Tuning a nanobody against ribosomal protein bS16

The target is bS16, a protein of the small subunit of the bacterial ribosome.

Target sequence: MSVKLRLTRMGNKKRSFFRIVATNTASRRDGRPLEFLGYYNPQVSPADIKIDTDKVQKWMDLGAEMSDTVRSLMKQYAKKADA

Starting nanobody (VHH): QVQLVESGGGLVQAGGSLRLSCAASGRTSSLYIMGWFRQAPGKEREIVGAISVRSGRTYYADSVRGRVTISRDYAQNTVYLQMNSLKPEDTAVYYCAATNAVAALYDLKESDFYYWGQGTQVTVSS

The two are predicted to dock like this:
Amino acid sequence: MSVKLRLTRMGNKKRSFFRIVATNTASRRDGRPLEFLGYYNPQVSPADIKIDTDKVQKWMDLGAEMSDTVRSLMKQYAKKADA
Amino acid sequence: QVQLVESGGGLVQAGGSLRLSCAASGRTSSLYIMGWFRQAPGKEREIVGAISVRSGRTYYADSVRGRVTISRDYAQNTVYLQMNSLKPEDTAVYYCAATNAVAALYDLKESDFYYWGQGTQVTVSS
């Protein structure tokens, strides 16, 4: 099974809100997530980011790939937690 | 903050073995990946291998595959690098590194690691 961690856009057309999800890359068309991992709300400053990093690392240890955007959020989130 | 202290380096004959230790202290419960890097004279620092501290899964660079083992002490925040069948080209400063960022073991880069030890010298004589 090939798994990718990605953002899925939610909210209305003017105010995007994103869920961070694990998805099966073989099922790209239907977009059904395997697991909810958190959210990213860029509508506020600073952006509201909440991530279950234990779940994320579980998928990474199983061989999942992160999208570039998810990878960037994970680094940003880790640096905030370290501060 | 996380502090990392390496130990166990030294001089060893080709074909010999050596075990390096990395003791972690501070906010260690936030760590996801610990790993070992090395830098030989005149070369760029390169990954040797890494361990996911939660799952225990390991990754090893091709250059050392089959000759090294990374393990963790359950009771201590200590990670080990067991090196066997050492060659003169293994001569390098070995660094322990760690990150609280989630990461893929098969695609680790130096920039993924936020905490670094000072390094320990390993010298393999022919």

The site spans two helical stretches of the target, T53 to D61 and R71 to D82, plus nearby loop residues such as G63 and A64. Numbering runs sequentially along each chain rather than following an antibody scheme. Every structure and outcome here is a model's prediction, untested by experiment. Each mutant is built on the best design so far, called the reference, and compared with it.

1. Q: Y32D/Y114K: keep or toss? A: Toss; predicted binding worsens sharply. In the reference, CDR1's Y32 hydrogen-bonds to target T53 and D54 and rests against Q57, while CDR3's Y114 leans on target K79. The mutant has no reliable pose. Each new charge would face a like charge, a plausible problem, but the two effects cannot be separated.

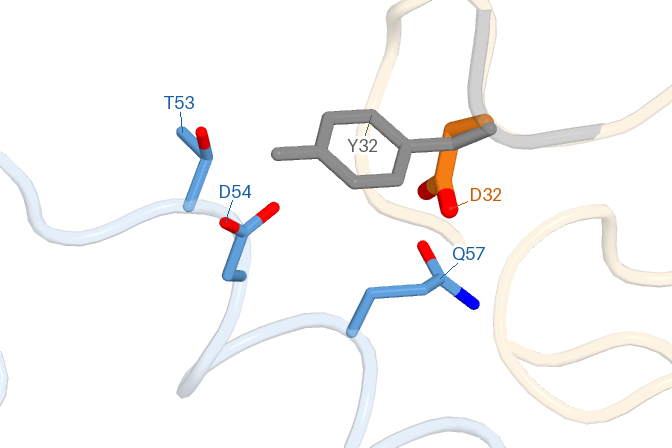
Y32D laid onto the reference pose by target T53, D54 and Q57, with the old side chain gray, the new one orange and target residues blue. Throughout, dashed lines are the polar contacts of just the one model drawn; the text counts only contacts that most of the models share.

2. Q: What is the expected affinity change for A101N? A: A decrease. CDR3's A101 only grazes target Q57 and A78. Asparagine packs against A78, but binder Y32 loses its bond to the target's D54 backbone, and binder S52 switches from target D61 to Q57. The larger side chain seems to disturb contacts elsewhere.

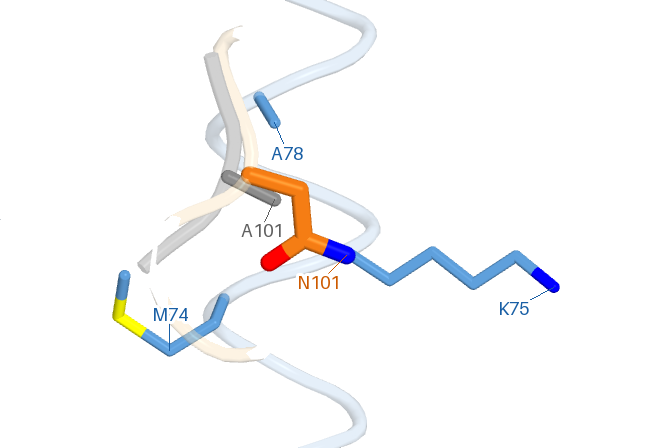
A101N with target M74, K75 and A78.

3. Q: How does Y106M/Y115S compare with the reference? A: It probably underperforms it by a wide margin. In CDR3, Y106 hydrogen-bonds to the backbone of target G63 and A64, and Y115 to target D82. Methionine has no hydroxyl and serine has little reach. No dependable pose emerges, and either mutation could be responsible.

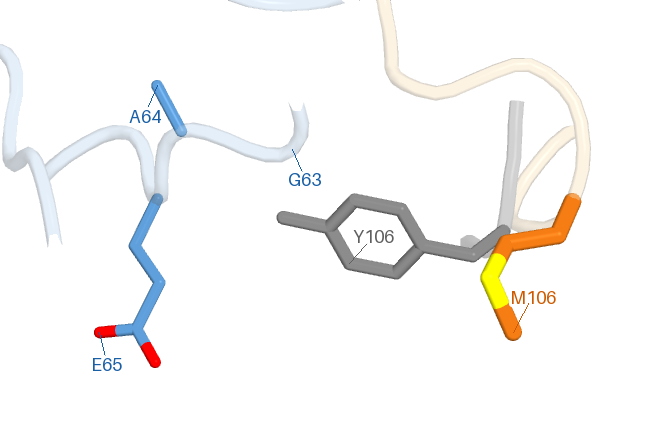
Y106M with target G63, A64 and E65.

4. Q: What does S52Y mean for binding? A: Greatly reduced binding is predicted. CDR2's small S52 hydrogen-bonds to target D61, and with tyrosine the complex cannot be modelled with confidence. The ring is probably too large to put its hydroxyl in the same place.

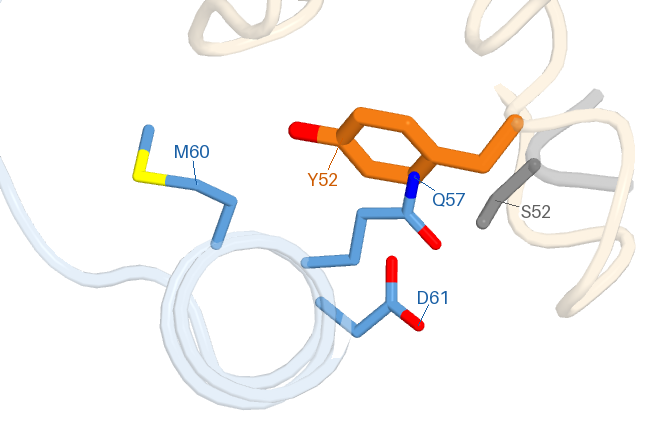
S52Y with target Q57, M60 and D61.

5. Q: Does Y32W sacrifice binding strength? A: Yes, a great deal in the model, and the pose becomes uncertain. Tryptophan keeps an aromatic face but adds bulk and lacks a hydroxyl. That suggests the patch at target T53, D54 and Q57 suits tyrosine's particular shape and hydrogen bonding.

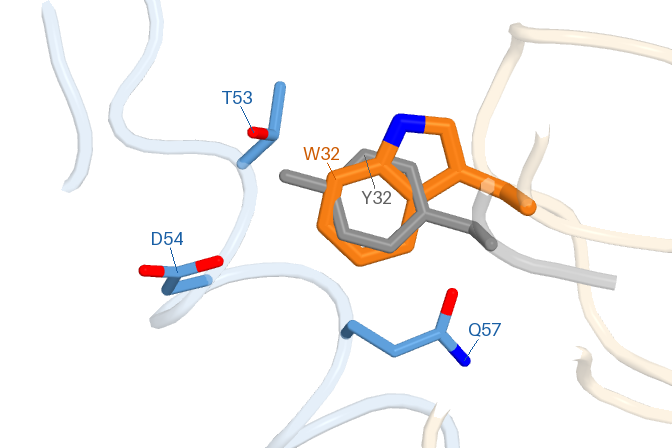
Y32W with target T53, D54 and Q57.

6. Q: N100P: keep or toss? A: Toss; predicted binding worsens. CDR3's N100 hydrogen-bonds to the backbone of target A78. Proline cannot donate that bond and makes no lasting contact. Binder Y115 also lets go of target D82, perhaps because proline constrains the loop.

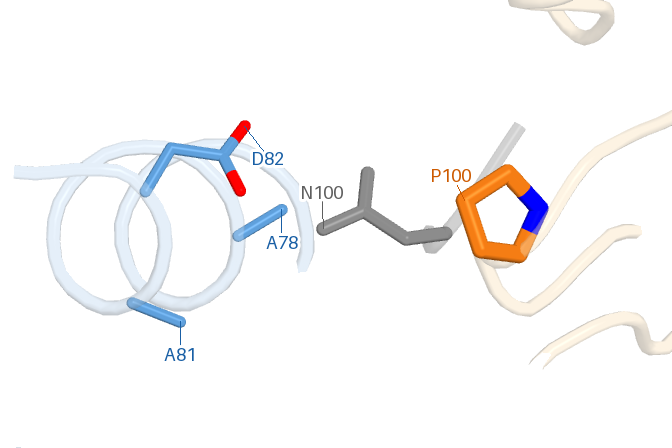
N100P with target A78, A81 and D82.

7. Q: What affinity change is expected for N100I? A: A large decrease, with no trustworthy pose. Isoleucine's branched, greasy side chain cannot replace the bond to target A78. Taken with the proline result, this suggests the position needs a polar group.

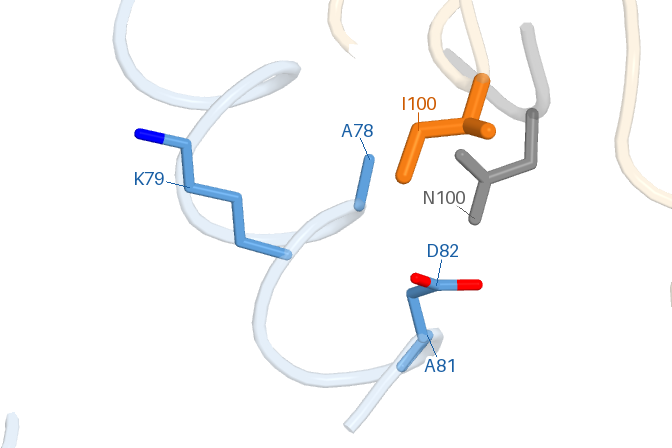
N100I with target A78, K79, A81 and D82.

8. Q: How does R57W measure up to the reference? A: It probably falls far short. CDR2's R57 lies against target D61 and hydrogen-bonds to its backbone. Tryptophan yields no convincing pose, possibly because a rigid, neutral ring is a poor substitute for a flexible positive chain beside an acid.

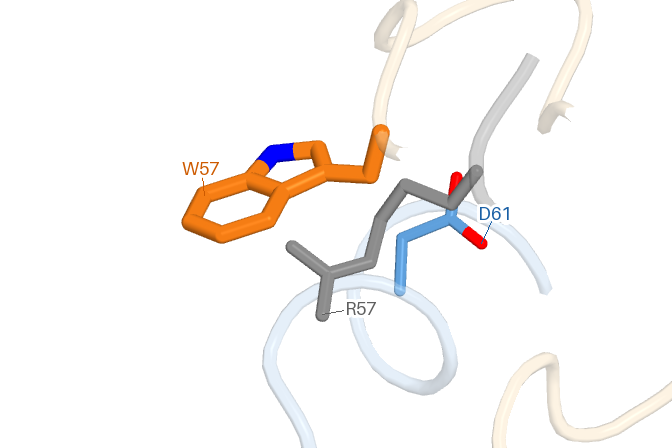
R57W with target D61.

9. Q: What is the binding consequence of R57K? A: Enhanced binding is predicted, and this mutant becomes the reference. Lysine retains the positive charge, the packing against target D61 and the bond to its backbone. The unchanged contacts do not explain the gain.

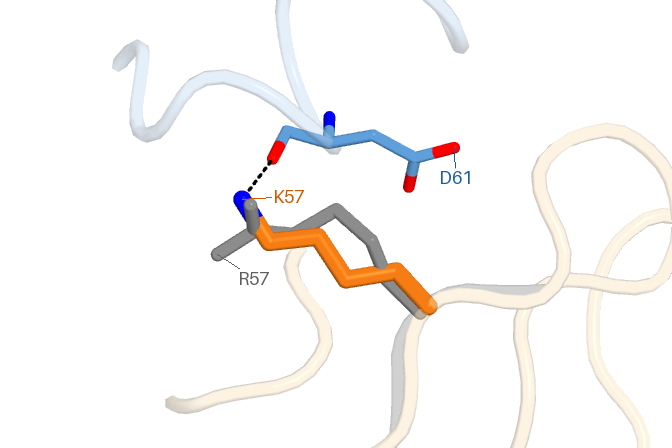
R57K with target D61.

10. Q: Does Y114F cost binding strength? A: No, predicted strength improves, and the mutation joins R57K in the reference. Binder Y114 now only brushes target K75 and A78, whereas phenylalanine packs against K79. Binder D107 also gains a salt bridge to target R71, though binder K109 brings a like charge nearby. Dropping the hydroxyl may let the ring settle against the lysine's hydrocarbon stem.

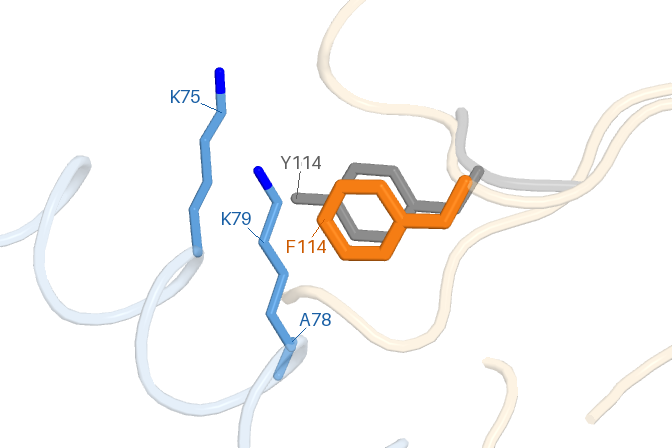
Y114F with target K75, A78 and K79.

11. Q: A101N on this reference: keep or toss? A: Toss; predicted binding worsens greatly. Asparagine again turns a glancing contact into packing on target A78, and again binder S52 leaves target D61. Binder Y32 loses its bonds to target T53 and the D54 backbone. Added packing at target M60 and M66 apparently cannot compensate.

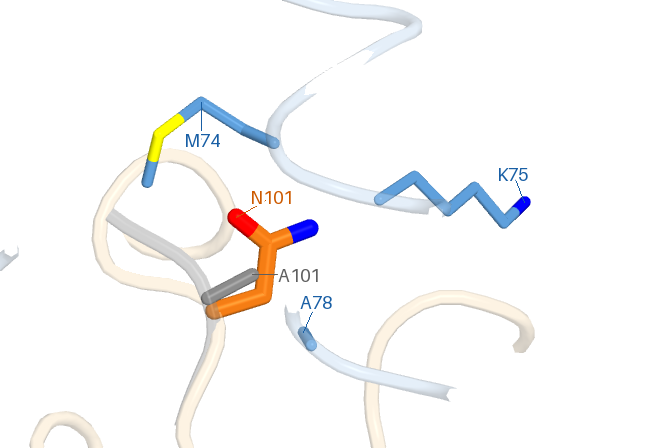
A101N with target M74, K75 and A78.

12. Q: What is the expected affinity change for S30R/A101N? A: A large decrease. CDR1's S30 has no stable contact, while arginine reaches the backbone of target A81. But the pose shifts, binder N101 packs on target M74, and the same Y32 and S52 bonds disappear. The losses mirror A101N alone, so asparagine is the likelier cause.

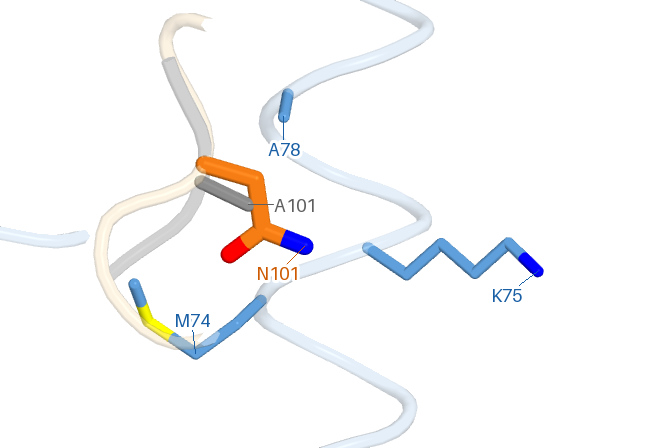
A101N with target M74, K75 and A78.

13. Q: How does Y106V compare with the reference? A: It probably matches it, and is not carried forward. Binder Y106 packs on target G63 and bonds to the A64 backbone, while valine makes no persistent contact. Binder F114 gains packing on target A78 as binder N100 loses it. The tyrosine's loop contacts look dispensable here.

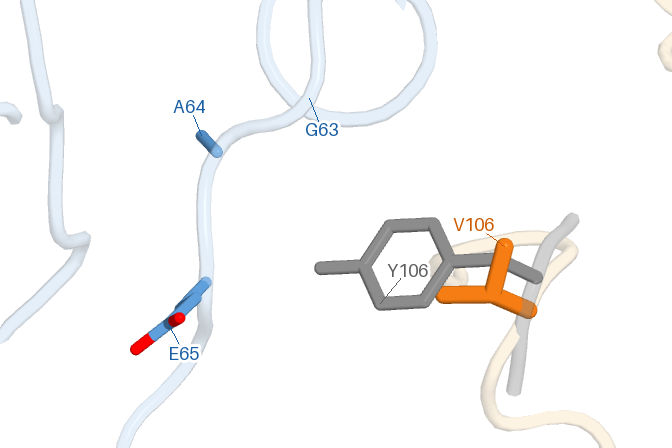
Y106V with target G63, A64 and E65.

14. Q: What does S111G do to binding? A: Predicted binding is essentially unaltered, so the reference stands. Serine and glycine at this CDR3 position both just skim target K75, so there seems little to lose. A new backbone hydrogen bond between binder Q1 and target D82 brings no clear benefit.

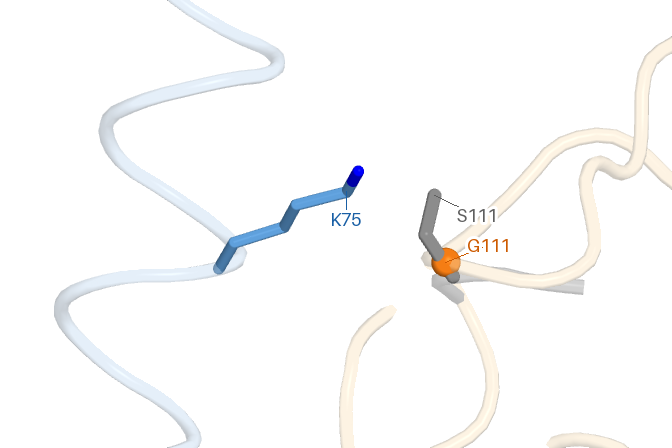
S111G with target K75.

15. Q: Does S30R/N100S sacrifice binding strength? A: No, predicted strength improves, and both mutations enter the reference. Where S30 had no regular partner, binder R30 packs on target A81 and forms a salt bridge with D82. Binder S100 trades asparagine's contacts with target A78 for a hydrogen bond to D82. Binder K57 and Y106 lose their bonds to the target's D61 and A64 backbone, respectively. Engaging D82 plausibly outweighs that, but neither mutation can take sole credit.

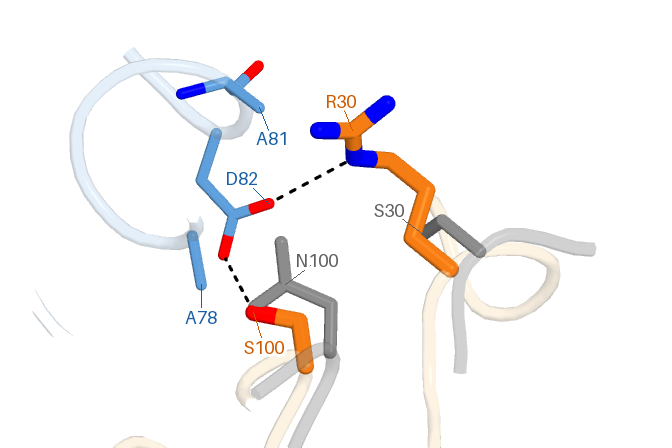
N100S and S30R with target A78, A81 and D82.

16. Q: R54V/F114W: keep or toss? A: Toss; predicted binding worsens substantially. Valine in CDR2 swaps R54's salt bridge with target D54 for packing on target Q57 and K58. Binder F114 spans target K75, A78 and K79, but tryptophan keeps only A78. The pose shifts, and binder R27, R30 and S100 lose their bonds to target D82. Lost charge, extra bulk or both could be at fault.

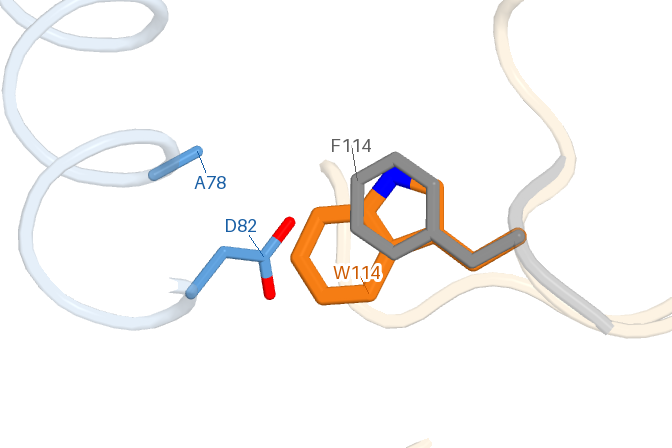
F114W with target A78 and D82, the old binder laid onto the new pose.

17. Q: What affinity change is expected for A101W/F114D? A: A large decrease, without a credible pose. Binder A101 now fits against target K75, where tryptophan may be too big. Aspartate could in principle pair with target K75 or K79, but it gives up F114's ring packing. The pair does not reveal which matters more.

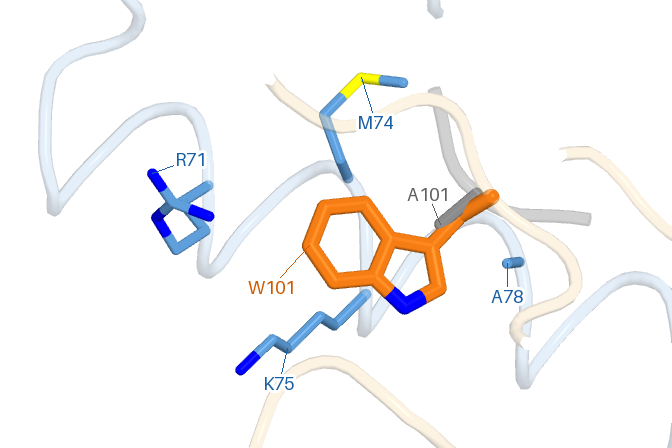
A101W with target R71, M74, K75 and A78.

18. Q: How does K57E fare against the reference? A: It probably does far worse. Binder K57 rests on target D61, whereas glutamate holds no steady contact, and binder Y106 loses its own packing on D61. Repulsion between the acids is a likely reason, consistent with arginine and lysine both faring better here.

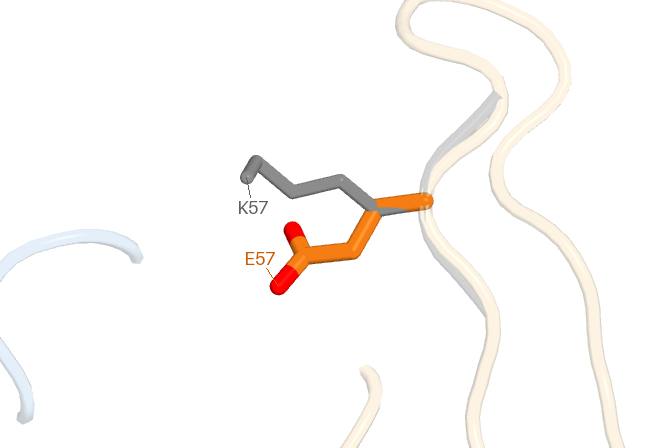
K57E, the old binder laid onto the new pose, with no target residue close enough to draw.

The best design overall is S30R/R57K/N100S/Y114F. It is predicted to bind far better than the starting nanobody, with a confidently modelled interface.

Final sequence: QVQLVESGGGLVQAGGSLRLSCAASGRTSRLYIMGWFRQAPGKEREIVGAISVRSGKTYYADSVRGRVTISRDYAQNTVYLQMNSLKPEDTAVYYCAATSAVAALYDLKESDFFYWGQGTQVTVSS

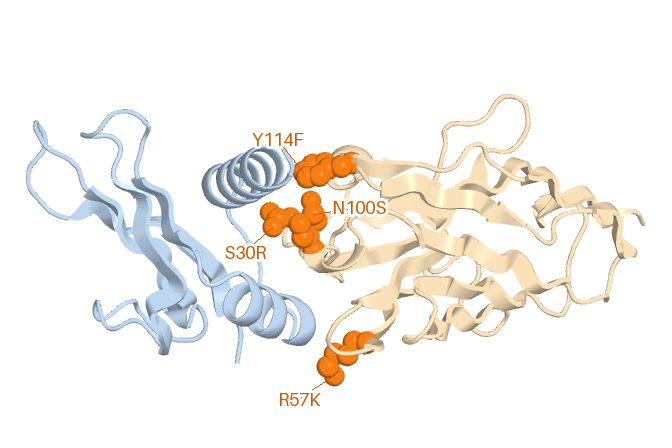
The final complex, with the target pale blue, the binder pale orange and side chains that differ from the start as orange spheres.

For this target, the predictions favor positive charges and hydrogen-bond donors facing its acids. Binder Y32 and R54 meet target D54, binder S52, S55 and K57 meet D61, and binder R30, S100 and Y115 meet D82, with R30 and S100 supported only as a pair. Between these patches, binder V102 supplies hydrophobic packing on target T53, V56, Q57 and M74. Phenylalanine at binder position 114 suits target K75, A78 and K79, while binder D107 and D112 pair with target R71. Those acids and V102 were never varied.

Binder positions 106 and 111 look more forgiving, tolerating valine and glycine. The predictions argue against larger side chains at binder positions 32, 52 and 101, proline or isoleucine at 100, and tryptophan or an acid at 57.